Redesigning a minibinder against a Niabella Zn-ribbon protein

We start with a helical minibinder of 74 residues, which lays its second helix across the strands of a DUF2116 family Zn-ribbon domain-containing protein from Niabella.

Starting design: QSAEELIERARELLARARRIMRDGSGDEDLLDELYIFEYEIEQNGVDDEELQGLIRAFIEIIEARLERREEERQ

Target: MYAENQLNMPTPPSSPKKCLFCHKPVKGRSDKKFCDDYCRNNYNNAQKGNATNLIRNVNNALRKNRQLLSGHLKEGDKNIKIQRSKLQSAGFQFKYSTNQYRTKDGRTYFFCYDFGYLLLENEWVLVVRK

Along that helix, the binder's Tyr35, Ile36 and Tyr39 meet aromatic and aliphatic target side chains, while Asp32, Glu38 and Glu42 reach charged and polar ones. From the third helix, Arg56 and Glu63 form salt bridges with the target's Asp105 and Arg107, respectively. Every residue we discuss numbered 78 or above belongs to the target.

All structures and binding changes here come from a computational model, and none is measured. Each round makes substitutions in the best design so far, which we call the parent sequence.

1. We begin with I36V, where the binder's isoleucine rests against the target's Ile80, Leu126 and Val128. The substitution is predicted to boost affinity, and it is carried forward. Val36 contacts Asn79 instead, and elsewhere the binder gains a salt bridge from Glu40 to Lys78 and a hydrogen bond from Glu38 to Thr103. Perhaps the smaller side chain lets the helix settle differently.

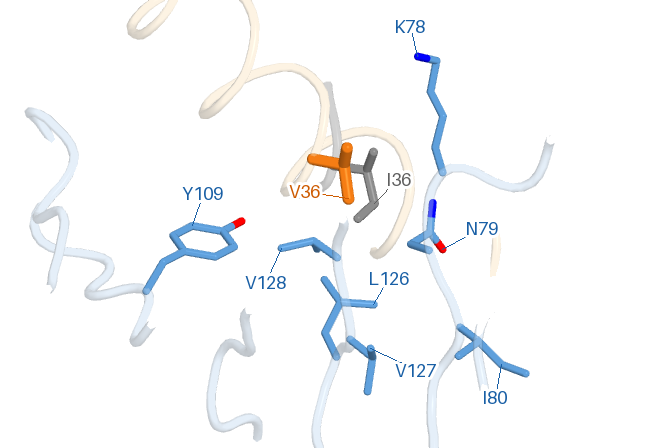
I36V near the target's Asn79, Ile80, Leu126 and Val128, with the old side chain in gray, the new one in orange and target residues in blue. In every panel, a dashed line is a polar contact in that particular model; the discussion ignores those that don't recur across predictions.

2. Next is Y35K. The binder's tyrosine lies against Arg107, Leu118, Leu120 and Leu126, and its backbone hydrogen-bonds to Tyr109. So, the variant versus the parent sequence: it is predicted to bind far more weakly, and we drop it. The model cannot place it reliably. A likely reason is that lysine brings a positive charge to a site made of leucines and an arginine.

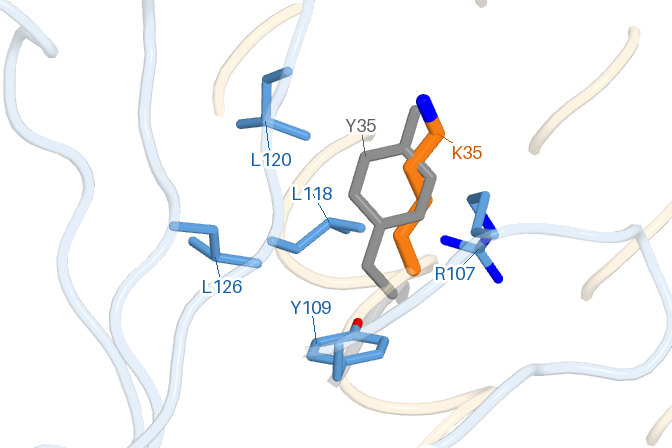
Y35K beside the target's Arg107, Tyr109, Leu118, Leu120 and Leu126.

3. I61V shortens a residue in the binder's third helix that has no lasting contact with the target. The predicted affinity shows no real departure from the parent sequence, which we keep. Valine also stays clear of the target, which probably explains the indifference.

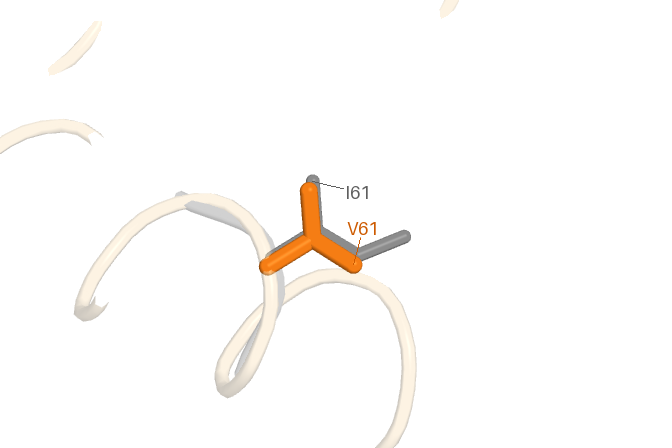
I61V, with no target residue near enough to be drawn.

4. Y35K/E38N replaces that same binder tyrosine along with Glu38, which hydrogen-bonds to Thr103 and pairs with Arg107, close to the acidic Asp105. The variant's affinity is estimated to be far lower than that of the parent sequence, so it is set aside. No dependable binding arrangement emerges. Since Y35K alone is already so costly, we learn little about the asparagine.

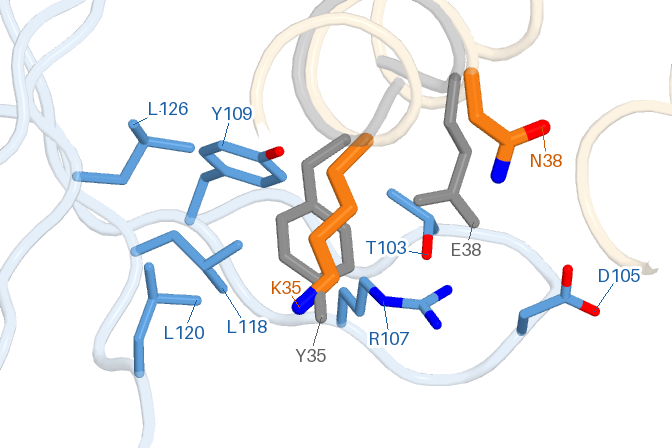
Y35K/E38N laid onto the earlier design's pose, near the target's Thr103, Asp105, Arg107 and Leu120.

5. Now consider Y39L/E40H. The binder's Tyr39 sits among Tyr101, Tyr109 and Phe111, and Glu40 forms a salt bridge with Lys78. The pair greatly boosts predicted affinity and enters the parent sequence. Leu39 keeps the same aromatic neighbors, while His40 hydrogen-bonds to the backbone of Arg129. Leucine may fit between the rings more easily, and histidine may add a useful anchor, but we cannot divide the credit.

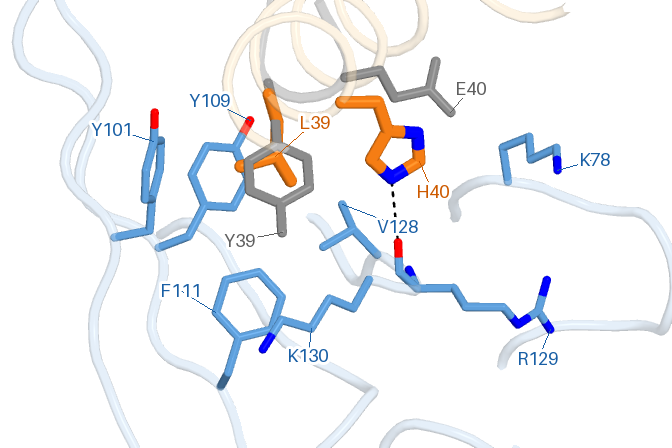
Y39L/E40H with the target's Lys78, Tyr101, Tyr109, Phe111 and Arg129.

6. We return to I61V, with the binder's isoleucine still away from the interface. Set against the new parent sequence, the variant is expected to bind about the same, and it is not adopted. Valine again finds no steady partner on the target.

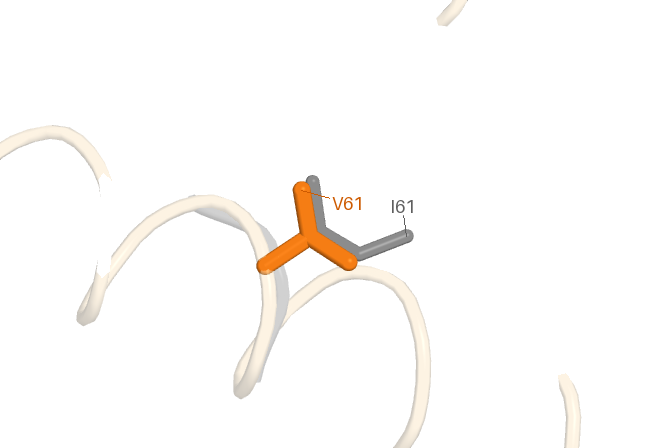
The binder's I61V site, too far from the target for any of its residues to appear.

7. Y35K also comes around again, the binder's tyrosine still lying on Arg107 and the leucine patch. The prediction is a steep decline from the parent sequence, which stands. This time we can see contacts: Lys35 keeps the backbone hydrogen bond to Tyr109, but leaves the leucines and sits near the positive Arg107. The binder's Arg56 also loses its salt bridge to Asp105. Lost hydrophobic packing and charge repulsion are the likely causes.

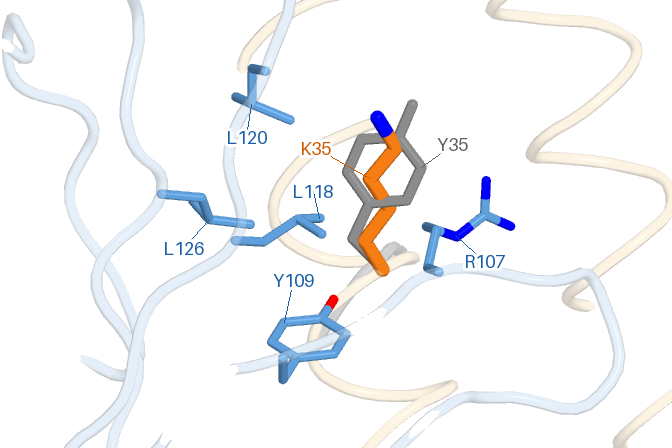
Y35K among the target's Arg107, Tyr109, Leu118, Leu120 and Leu126.

8. E33H/Q43M changes the binder's Glu33, which only grazes Asn79, and Gln43, which leans on Tyr101. Affinity is estimated to be higher than that of the parent sequence, and both substitutions are kept. His33 merely brushes Lys78 and Ile80, whereas Met43 reaches Tyr101, Phe111 and Lys130. A flexible, nonpolar chain covering more of the aromatic patch is a plausible explanation, although neither change is tested alone.

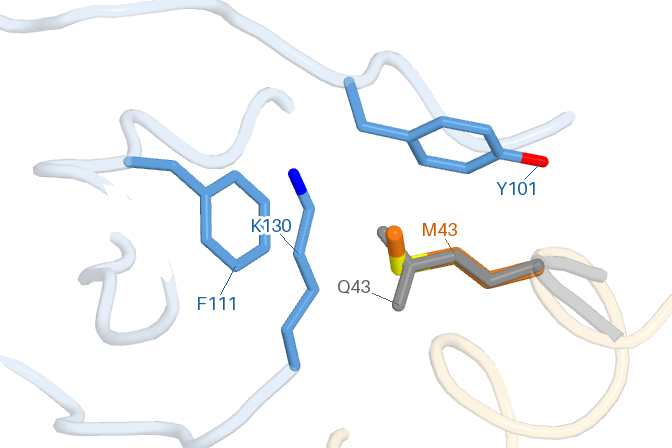
Q43M beside the target's Tyr101, Phe111 and Lys130.

9. In L39N/R56K, the binder's leucine currently contacts Tyr101, Tyr109 and Val128, and its arginine lies against Asp105. The pair severely compromises predicted affinity and is discarded. The model gives no trustworthy placement. Burying a polar amide among hydrophobic groups is probably expensive, though the lysine may contribute too.

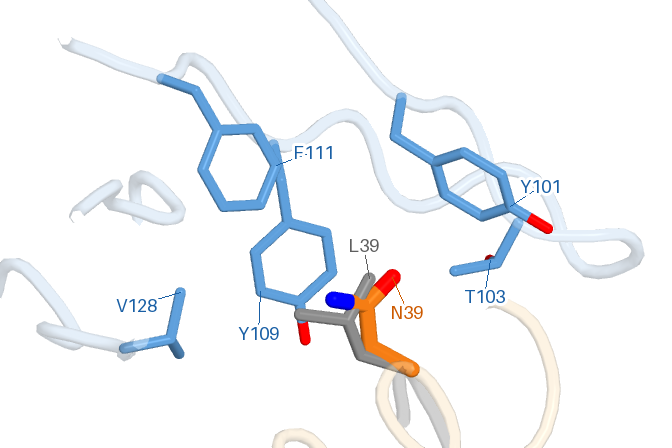
L39N laid onto the earlier design's pose, by the target's Tyr101, Tyr109, Phe111 and Val128.

10. V36A/I59T alters lightly engaged binder residues: Val36 now skims Ile80, Leu126 and Val128, and Ile59 skims Arg107. Compared with the parent sequence, the variant is predicted to bind more weakly, so we move on without it. Ala36 contacts Asn79 and Thr59 still skims Arg107, while the binder's Glu28 loses a salt bridge to Lys81. Removing nonpolar bulk at either site might change how the helices sit.

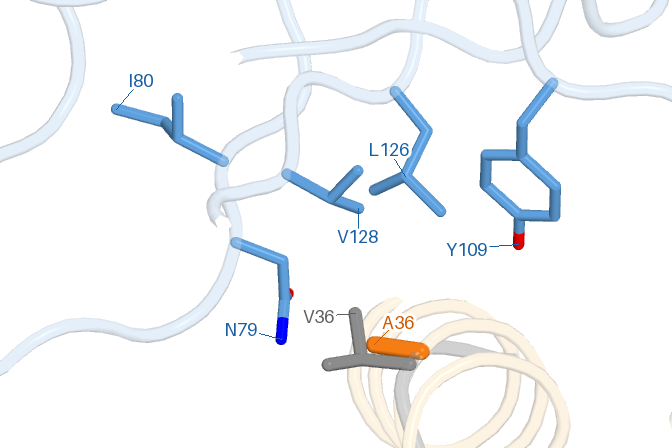
V36A near the target's Asn79, Ile80, Leu126 and Val128.

11. D32Q/E42G replaces two binder acids. Asp32 pairs with Lys81 and touches Ile80 and Leu126; Glu42 lies along Thr103 and hydrogen-bonds to Tyr101 and the backbone of Lys104. Computed affinity declines from the parent sequence, which we retain. Gln32 still touches Lys81 and Leu126 but has no salt bridge, and Gly42 offers only a backbone hydrogen bond to Tyr101. Either loss of polar contacts could be responsible.

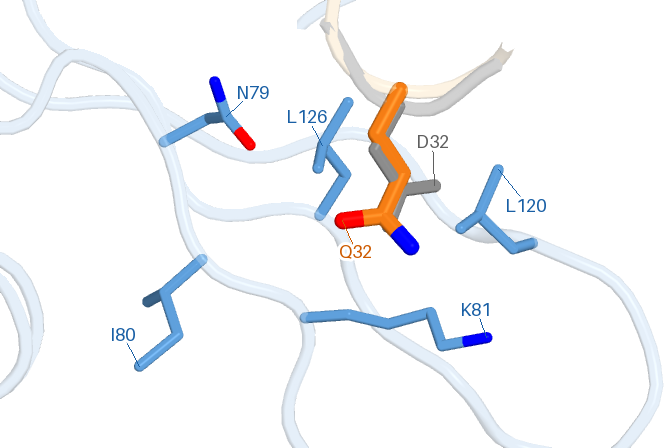
D32Q with the target's Ile80, Lys81 and Leu126.

12. E42G/Q52N changes the binder glutamate that spans Tyr101 to Lys104, together with Gln52, which just reaches Lys104. The variant's affinity is estimated to be far below that of the parent sequence, and it goes no further. Its position on the target is uncertain. Glycine removes the side chain and may loosen the helix, but the contacts do not explain why this pairing fares worse than the previous one.

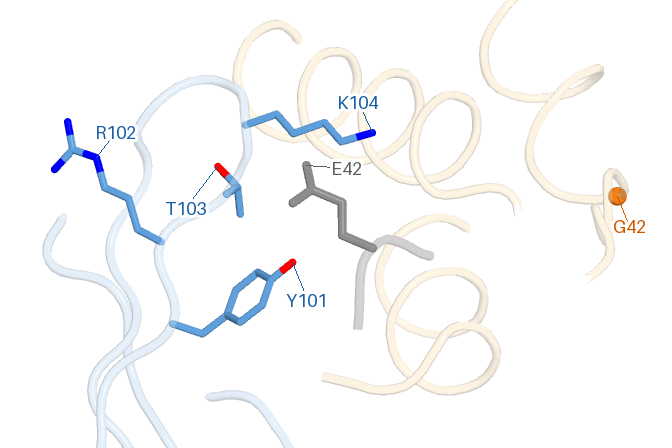
E42G laid onto the earlier design's pose, alongside the target's Tyr101, Thr103 and Lys104.

13. D32P changes only the binder's aspartate, the partner of Lys81. The substitution is predicted to compromise affinity, so aspartate stays. Pro32 touches Lys81 but not Ile80 or Leu126, and the salt bridges to that lysine from binder positions 28 and 32 both disappear. Losing the charge probably matters, as it may with glutamine, and proline could also distort the helix.

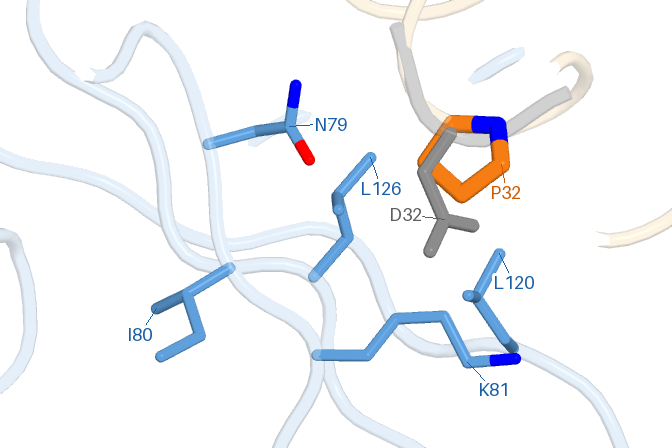
D32P near the target's Asn79, Ile80, Lys81 and Leu126.

14. V36M/I59Q revisits the binder valine that brushes Ile80, Leu126 and Val128, and the isoleucine near Arg107. Against the parent sequence, the variant is expected to bind much more weakly, and we leave it behind. Met36 lies on Lys78 and Asn79, Gln59 has no stable target contact, and the binder loses contacts from Glu28 to Lys81, Asp32 to Ile80 and Glu38 to Thr103. The longer methionine may displace the helix, though Gln59 could share the blame.

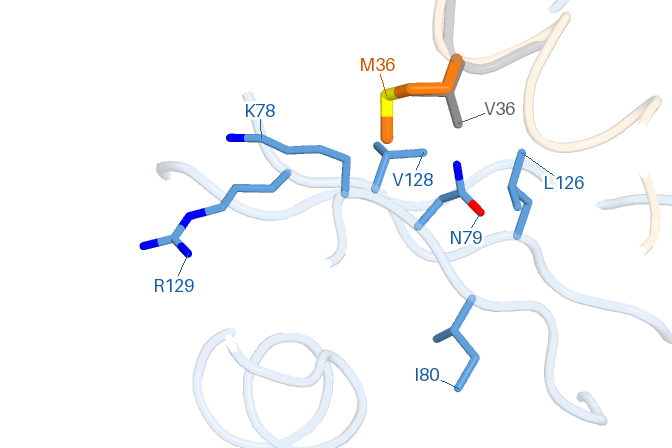
V36M with the target's Lys78, Asn79, Ile80 and Val128.

15. E38L puts leucine in place of a binder glutamate that touches Thr103 and pairs with Arg107, but also sits near the negative Asp105. Here the prediction is a decline from the parent sequence, and glutamate is retained. Leu38 makes only glancing contact with Asp105. The attraction to Arg107 seems to be worth more than relief from the neighboring like charge.

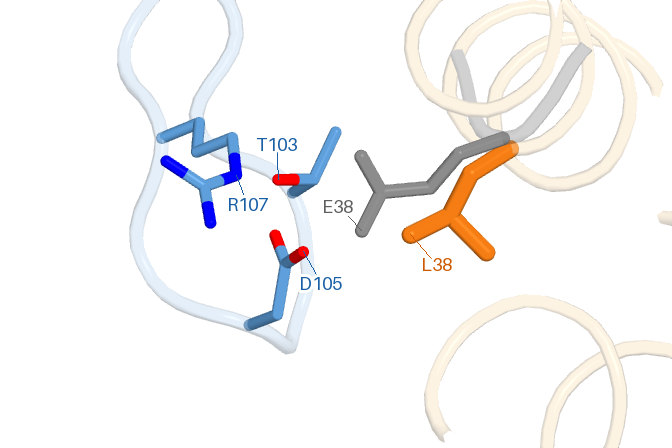
E38L beside the target's Thr103, Asp105 and Arg107.

16. Y35H/M43R exchanges the binder tyrosine lying on Arg107, Leu120 and Leu126, and the methionine lying on Tyr101, Phe111 and Lys130. Estimated affinity is far lower than that of the parent sequence, so neither change survives. The model settles on no convincing complex. Histidine may be too small and polar for the leucines, and arginine may be repelled by Lys130; this round cannot separate the two.

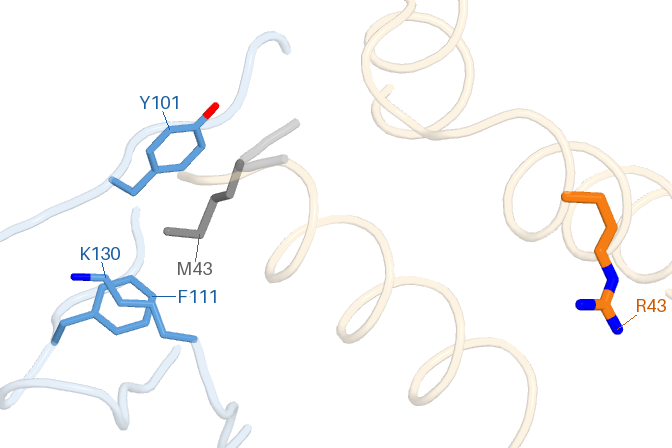
M43R laid onto the earlier design's pose, near the target's Tyr101, Phe111 and Lys130.

17. E38Q/M43F neutralizes the binder glutamate paired with Arg107 and puts a ring where methionine meets the aromatic patch. The pair compromises modelled affinity and is not kept. Gln38 touches Thr103 and hydrogen-bonds to Asp105 but lacks the salt bridge, while Phe43 has the same neighbors as methionine. The missing charge would fit what we saw with E38L, although the rigid phenylalanine may also carry a cost.

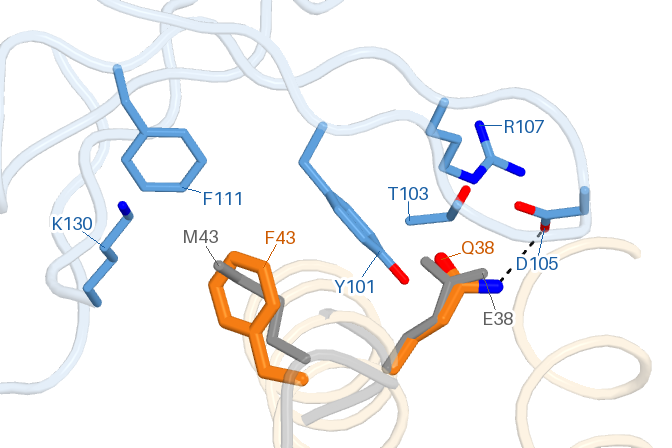
E38Q/M43F with the target's Tyr101, Thr103, Asp105, Arg107 and Phe111.

18. D29T replaces a binder aspartate that scarcely reaches Lys78. So, the variant versus the parent sequence: they are predicted to bind about the same, and the parent stays. Thr29 makes no consistent target contact, suggesting a peripheral position. The binder's Glu28 loses its salt bridge to Lys81 here too, so that bridge may be dispensable.

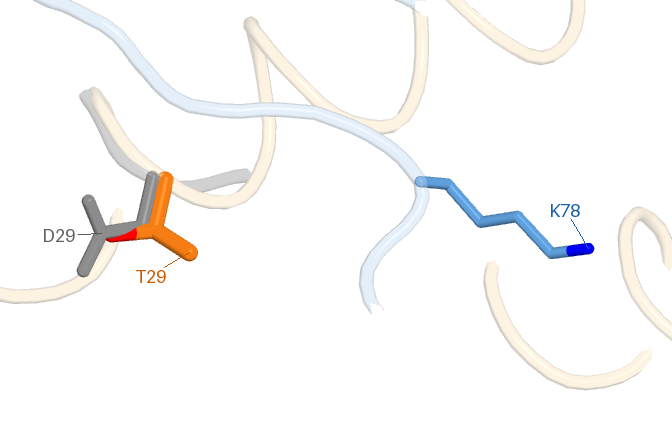
D29T beside the target's Lys78.

The best design overall is therefore the one from round 8, carrying E33H/I36V/Y39L/E40H/Q43M. It is predicted to bind far better than the starting design, and its interface is modelled with confidence.

Final design: QSAEELIERARELLARARRIMRDGSGDEDLLDHLYVFELHIEMNGVDDEELQGLIRAFIEIIEARLERREEERQ

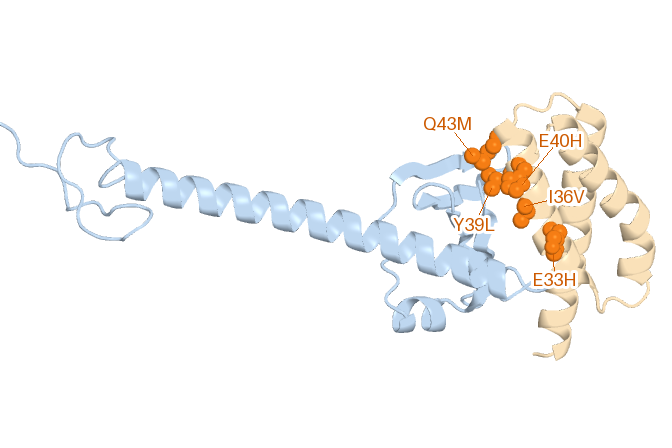
The whole final complex, with the target in pale blue, the binder in pale orange and the side chains that differ from the start as orange spheres.

What does this target want from a binder? The predictions favor a helix that covers the hydrophobic face of its strands. On the binder, that means tyrosine at 35, against Leu120, Leu126 and Arg107, with leucine at 39 and methionine at 43 over the aromatic patch around Tyr101. Histidine at 40 adds a hydrogen bond to the backbone of Arg129, though the evidence for positions 39, 40 and 43 comes from paired substitutions. At 36, valine is favored over isoleucine; alanine and methionine fare worse than valine, but each arrives with a change at 59.

Around that center, the predictions favor keeping the binder's acids: Asp32 for Lys81, Glu38 for Arg107 and, again from paired changes, Glu42 for Tyr101 and the Lys104 backbone. Binder positions 29 and 61 tolerate the substitutions tried. The predictions argue against positive or small polar side chains at 35, 39 and 43, against neutralizing those acids, and against putting proline or glycine in their place on the binding helix.